Researcher: How does a small protein grip a surface where greasy side chains lie among charged groups and exposed backbone? That is the problem at this site on a NUDIX hydrolase from an Acidimicrobiia bacterium.

The target sequence is: MTGVGGFTVVGAATVAATSFLRLERLHLSAPDGTAVRRDVVRHPGAVAVVAVTGDGADGAVALLRQYRAPVNAEILEIPAGKLDIDGEDPEDAVRRELAEEAGLVPGELRLLADFYSAPGFTDERMRLYLATGCTPTERVPHGVEEEAAELVMVPVGDLPAMISAGVVGDAKSLVGLLMLLGEQG

The starting 64-residue minibinder is: GKFKLTLDLEKMTIEEIVEKFKEEFEEWVEENGSDDPDEQYADGLSAIAAASNRGDESVEIVFN

Modeller: The structures and the changes in binding all come from a computational model, not from measurement. The binder meets the target through two helices. Each design is made from, and compared with, the best so far, called the incumbent.

Researcher: In binder helix 2, Ser46 grazes target Leu21, Val41 and Phe121, and Ala49 rests on Phe121. What do p.Ser46Ala and p.Ala49Val do?

Modeller: Predicted affinity decreases sharply, and no reliable bound arrangement emerges. Branched valine may crowd Phe121, but the two effects cannot be separated.

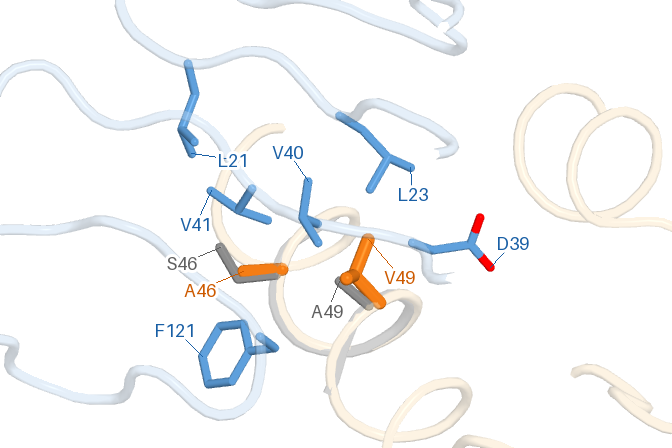
Binder p.Ser46Ala and p.Ala49Val are overlaid on the earlier pose near target Leu21, Val41 and Phe121, with old side chains gray, new ones orange and target residues blue. Dashes in these pictures mark polar contacts in a single prediction; some don't hold up in repeat predictions, and the text doesn't count them.

Researcher: Ile14, in binder helix 1, lies against target Val15, Arg25 and Asp39. What about p.Ile14Lys?

Modeller: There is a large decrease in predicted affinity, with no convincing placement. Position 14 probably needs a nonpolar side chain despite its charged neighbours.

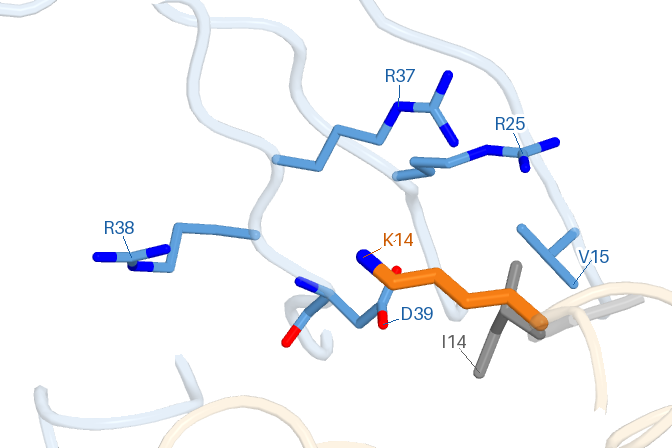
Binder p.Ile14Lys is overlaid on the earlier pose near target Val15, Arg25 and Asp39.

Researcher: And p.Ile14Phe with p.Asp38Asn? Asp38, in helix 2, touches target Ser19 and hydrogen-bonds to its backbone and side chain.

Modeller: Predicted affinity decreases steeply, leaving the complex uncertain. The ring may be too bulky, or neutral asparagine may be a poorer hydrogen-bond acceptor.

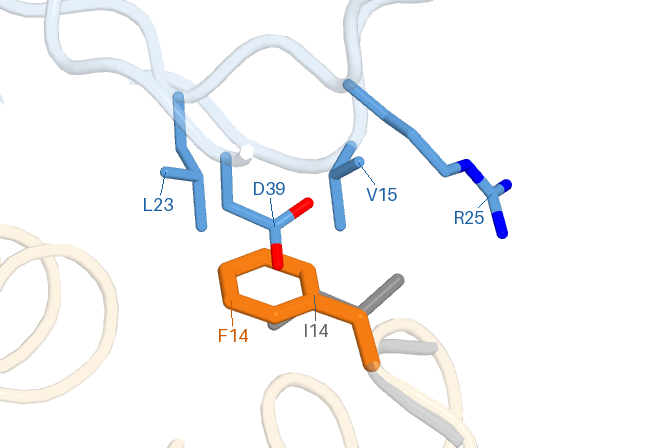
Binder p.Ile14Phe is overlaid on the earlier pose near target Val15, Leu23, Arg25 and Asp39.

Researcher: Binder Ser52, also in helix 2, touches and hydrogen-bonds to target Asp39. What if p.Ser52Glu joins p.Asp38Glu and p.Ala49Val?

Modeller: Predicted affinity decreases greatly, and the binder finds no dependable position. Glu52 could repel Asp39, and Val49 could crowd Phe121, though neither is tested alone.

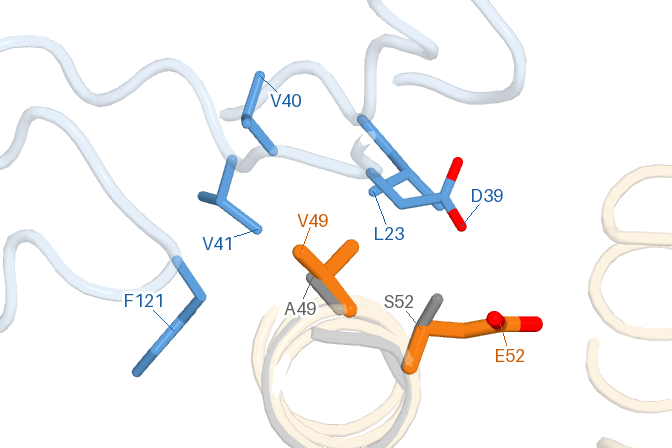
Binder p.Ala49Val and p.Ser52Glu are overlaid on the earlier pose near target Asp39, Val41 and Phe121.

Researcher: Ala50 in helix 2 also leans on target Phe121. How does p.Ala50Leu fare?

Modeller: Predicted affinity decreases, so the starting design remains the incumbent. Leu50 still meets Phe121, and binder Ser46 now packs there too. These contacts do not explain the loss.

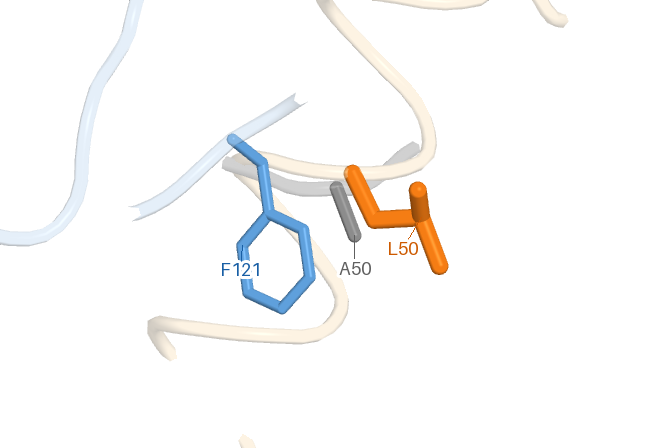
Binder p.Ala50Leu is shown beside target Phe121.

Researcher: What does p.Ser46Met do, where serine only brushes target Leu21, Val41 and Phe121?

Modeller: Predicted affinity increases, and this becomes the incumbent. Met46 packs against all of those and target Thr122. Binder Asn53 gains contact with Phe121, while Ile14 loses target Arg25. The long, flexible, nonpolar side chain probably fills a hollow that serine leaves empty.

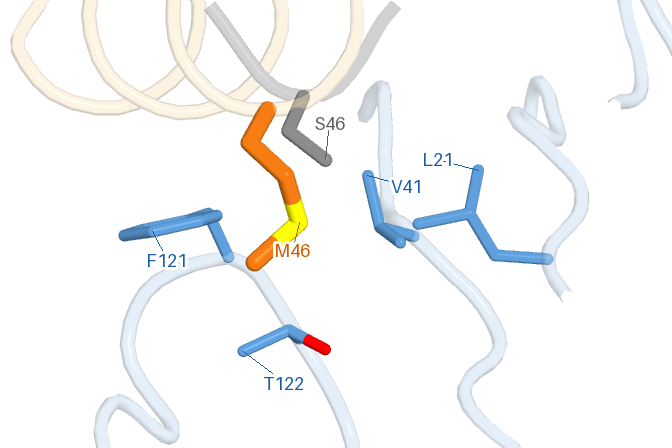
Binder p.Ser46Met is shown among target Leu21, Val41, Phe121 and Thr122.

Researcher: Binder Asp38 hydrogen-bonds to target Ser19, while Asn53 in helix 2 bonds to the target's Asp39 backbone and touches Phe121. What about p.Asp38Glu with p.Asn53His?

Modeller: The pair increases predicted affinity, and both are kept. Glu38 retains the Ser19 bonds and packs along target Thr18, Ser19 and Phe20. His53 bonds to the backbone of target Gly120 and lies against Gly120 and Phe121. Elsewhere, binder Asp35 gains target Val144, and binder Asp43 loses target Pro70. Fuller contact with both target loops may explain the gain, but neither mutation can take sole credit.

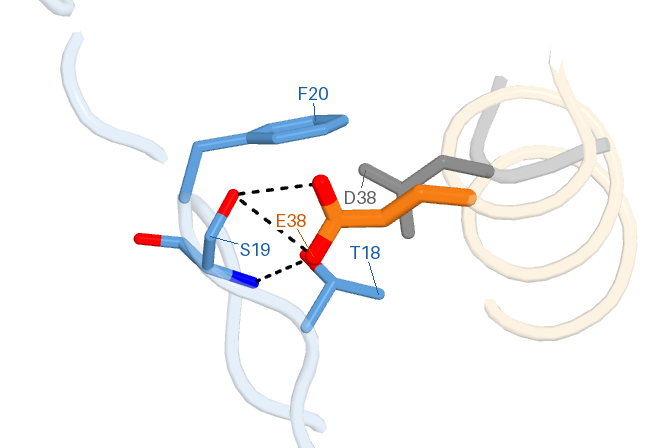
Binder p.Asp38Glu is shown beside target Thr18, Ser19 and Phe20.

Researcher: Asp35, in a binder loop, now touches target Val144. What follows from p.Asp35His?

Modeller: Predicted affinity is about unchanged, and the incumbent stays. His35 has no persistent target contact, suggesting that touching Val144 contributes little.

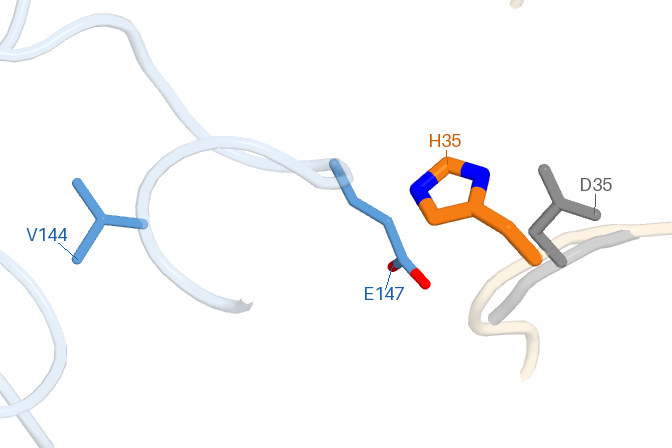
Binder p.Asp35His is shown with target Val144 and Glu147.

Researcher: Glu15 in helix 1 forms a salt bridge with target Arg25. What about p.Glu15Arg, together with p.Glu38Asp at the target's Ser19 loop and p.Ala50Leu at its Phe121?

Modeller: A large decrease in predicted affinity follows, without a trustworthy complex. Arg15 would face a like charge, Asp38 has less reach, and Leu50 is unfavorable alone, so all three could contribute.

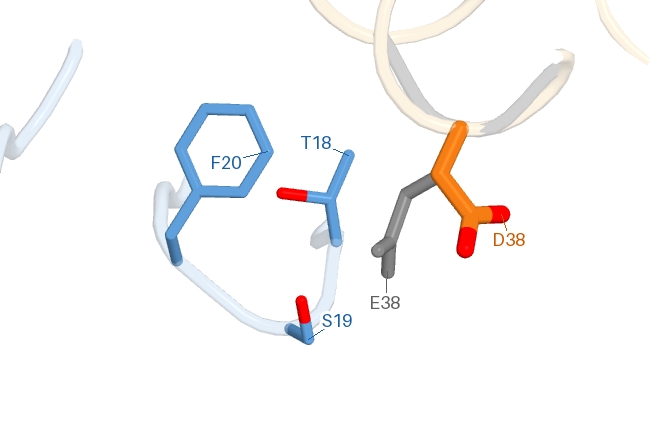
Binder p.Glu38Asp is overlaid on the earlier pose near target Thr18, Ser19 and Phe20.

Researcher: Lys2, in a binder loop, has no lasting target contact. What does p.Lys2Glu do?

Modeller: Predicted affinity stays roughly level, and the mutation is not kept. Glu2 makes no lasting contact either, so the reversed charge is probably too distant to matter.

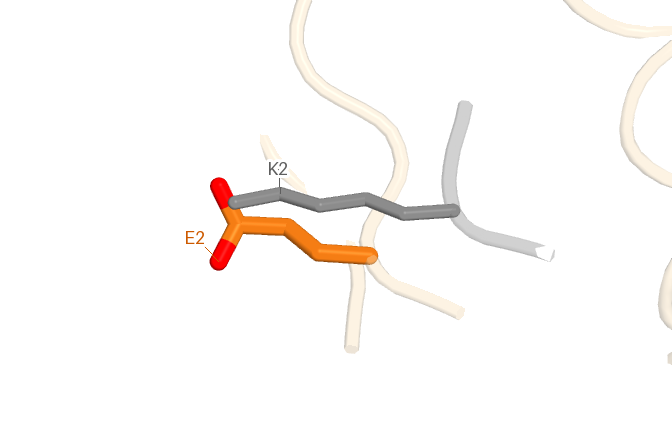
Binder p.Lys2Glu is shown with no target residue close enough to draw.

Researcher: Consider p.Ile14Glu, p.Ala42Phe and p.Ala50Ile. Ile14 touches target Val15 and Asp39, Ala42 in helix 2 touches target Phe20 and Leu21, and Ala50 touches Phe121.

Modeller: Predicted affinity decreases sharply, and no clear binding mode remains. A negative charge near Asp39 is a plausible cause, as is added bulk at either alanine.

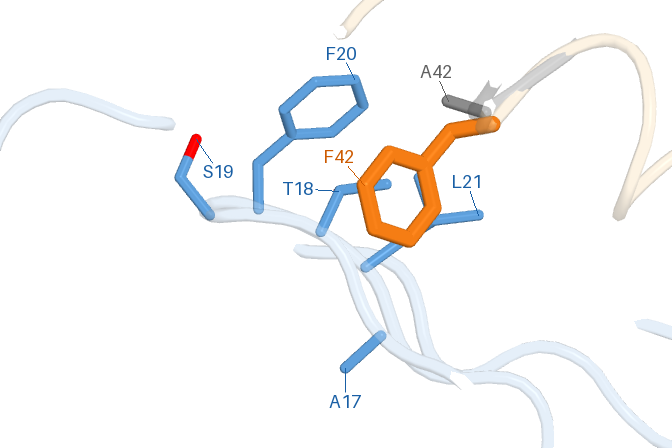
Binder p.Ala42Phe is overlaid on the earlier pose near target Thr18, Phe20 and Leu21.

Researcher: What about p.Trp28Phe with p.Asp35His? Trp28 in helix 1 has no stable target contact, and Asp35 touches target Val144.

Modeller: Predicted affinity hardly moves, and neither is kept. Phe28 stays out of the interface, while His35 now touches target Glu145. That binder loop contact again seems incidental.

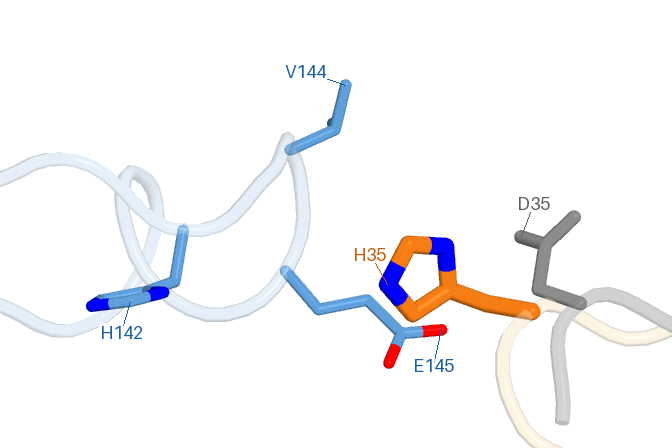
Binder p.Asp35His is shown with target His142, Val144 and Glu145.

Researcher: Take p.Leu5Val, p.Glu38Asp and p.Met46His. Leu5 in binder strand 1 has no regular target partner, Glu38 holds the Ser19 loop, and Met46 meets target Leu21, Val41, Phe121 and Thr122.

Modeller: Together they greatly decrease predicted affinity. Val5 gains no partner, Asp38 keeps the Ser19 hydrogen bonds but loses the packing, and His46 touches only Phe121. Lost packing at 38 and 46 is the likely cause, in unknown proportions.

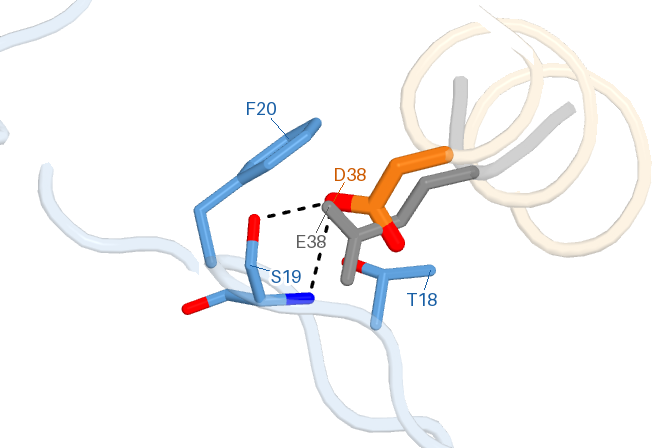
Binder p.Glu38Asp is shown beside target Thr18, Ser19 and Phe20.

Researcher: In helix 2, Tyr41 rests on target Thr18, and His53 engages target Gly120 and Phe121. How do p.Tyr41Phe and p.His53Asn fare?

Modeller: Predicted affinity is much the same, so the incumbent stands. Phe41 only skims target Ala17 and Thr18. Asn53 still touches Gly120 and Phe121 but bonds to the Asp39 backbone. Either backbone bond may serve, unless the two mutations offset each other.

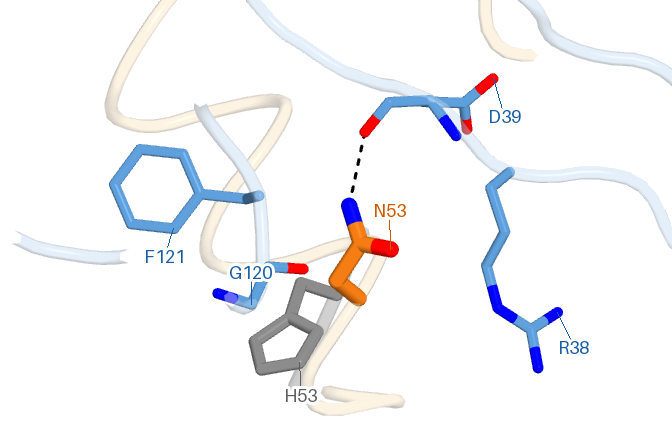
Binder p.His53Asn is shown with target Arg38, Asp39, Gly120 and Phe121.

Researcher: Binder Ala49 sits against target Phe121. What does p.Ala49Leu do alone?

Modeller: Predicted affinity decreases steeply, with no credible bound arrangement. The helix probably lies too close to the target here for a larger side chain, which also fits both designs containing Val49.

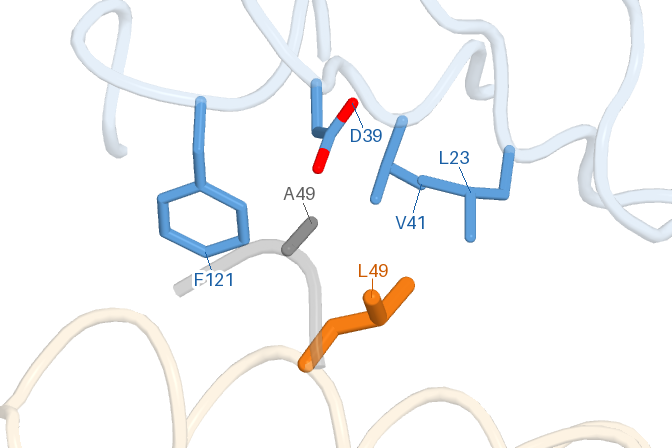
Binder p.Ala49Leu is shown with target Leu23, Asp39, Val41 and Phe121.

Researcher: What about p.Leu5Val, p.Ser34Val and p.Ser52Lys? Binder Leu5 and loop residue Ser34 lack consistent target contacts, while Ser52 touches and hydrogen-bonds to target Asp39.

Modeller: Predicted affinity increases, and all three enter the incumbent. Lys52 packs against Asp39 and forms a salt bridge with it, while binder Ile14 gains target Leu23. Neither valine engages the target. Charge pairing is the likeliest explanation, although indirect help from the valines remains possible.

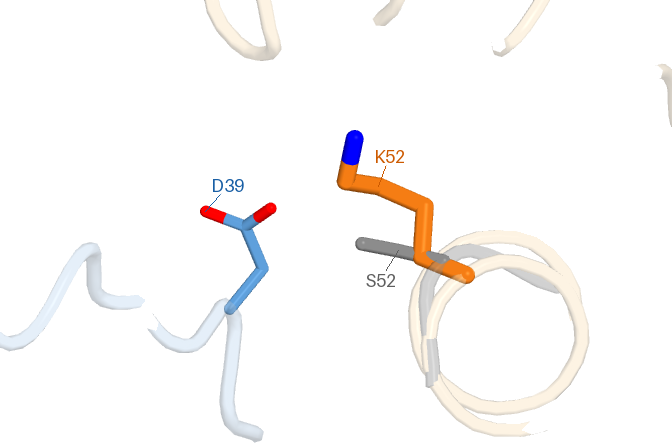
Binder p.Ser52Lys is shown beside target Asp39.

Researcher: Glu39 in helix 2 touches target Phe20 and forms a salt bridge with target Lys82. What if p.Glu39Leu accompanies p.Glu38Leu at the Ser19 loop and p.Ala50Ser at Phe121?

Modeller: The decrease in predicted affinity is large, and the binder cannot be placed reliably. Leucine side chains can supply neither the hydrogen bonds nor the salt bridge, and serine brings a polar group to an aromatic contact. Any of these could matter.

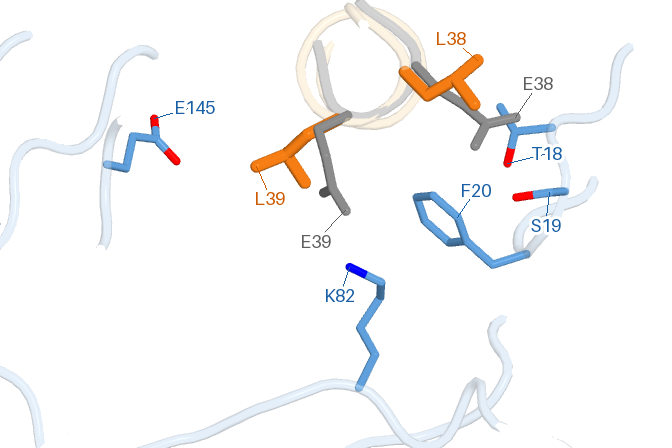
Binder p.Glu38Leu and p.Glu39Leu are overlaid on the earlier pose near target Ser19, Phe20 and Lys82.

Researcher: Binder Ile14 now touches target Val15, Leu23 and Asp39. What happens with p.Ile14Asp?

Modeller: Predicted affinity decreases sharply, with no well-defined complex. Aspartate may repel Asp39, but lysine also fares badly here, so lost nonpolar packing is the more likely common cause.

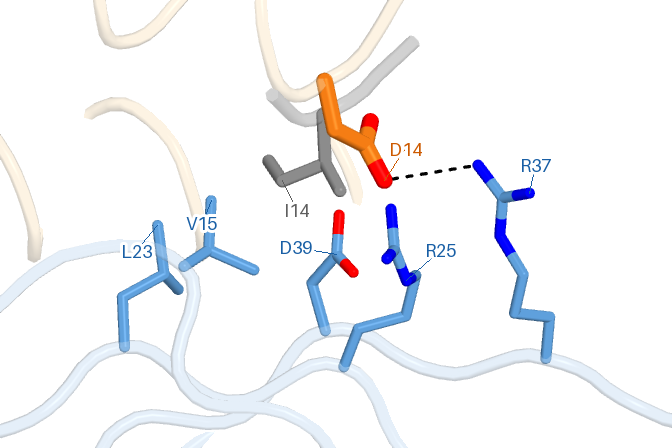
Binder p.Ile14Asp is overlaid on the earlier pose near target Val15, Leu23 and Asp39.

Researcher: Which design is best overall?

Modeller: It is the one carrying p.Leu5Val, p.Ser34Val, p.Asp38Glu, p.Ser46Met, p.Ser52Lys and p.Asn53His. Its predicted affinity is far above the starting design's, and its interface is modelled with confidence.

Its sequence is: GKFKVTLDLEKMTIEEIVEKFKEEFEEWVEENGVDDPEEQYADGLMAIAAAKHRGDESVEIVFN

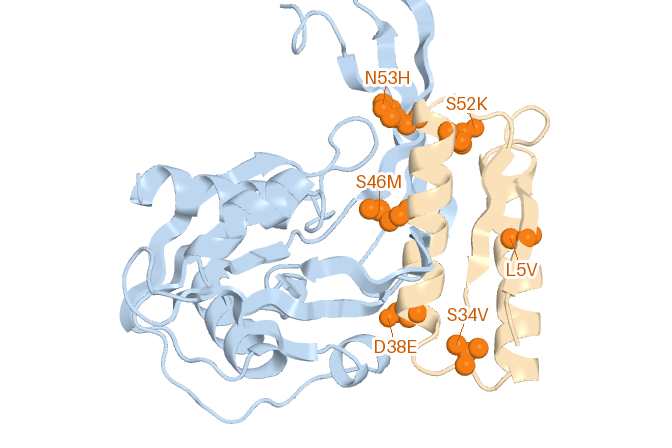
The whole final complex is shown with the target pale blue, the binder pale orange and side chains that differ from the start as orange spheres.

Researcher: What does this target want from a binder?

Modeller: The predictions favor a closely fitted nonpolar centre on helix 2. The clearest gain comes from long, flexible Met46, which reaches target Leu21, Val41, Phe121 and Thr122. Beside it, small alanines are preferred at binder positions 49 and 50, and perhaps at 42. Helix 1 adds aliphatic Ile14 and Val18 against target Val15.

Around that centre, they favor matched polar groups: binder Glu38 at the target's Ser19 loop, Lys52 opposite target Asp39, and histidine or asparagine at 53 bonding to target backbone. Binder Glu15 and Glu39 pair with target Arg25 and Lys82, respectively. These preferences are less certain because they come from combined mutations.

The predictions argue against either charge at 14 and extra bulk at 49 or 50. More tentatively, they disfavor an aromatic ring at 14 or 42, histidine at 46, nonpolar replacements at 38 and 39, and like charges facing each other across the interface.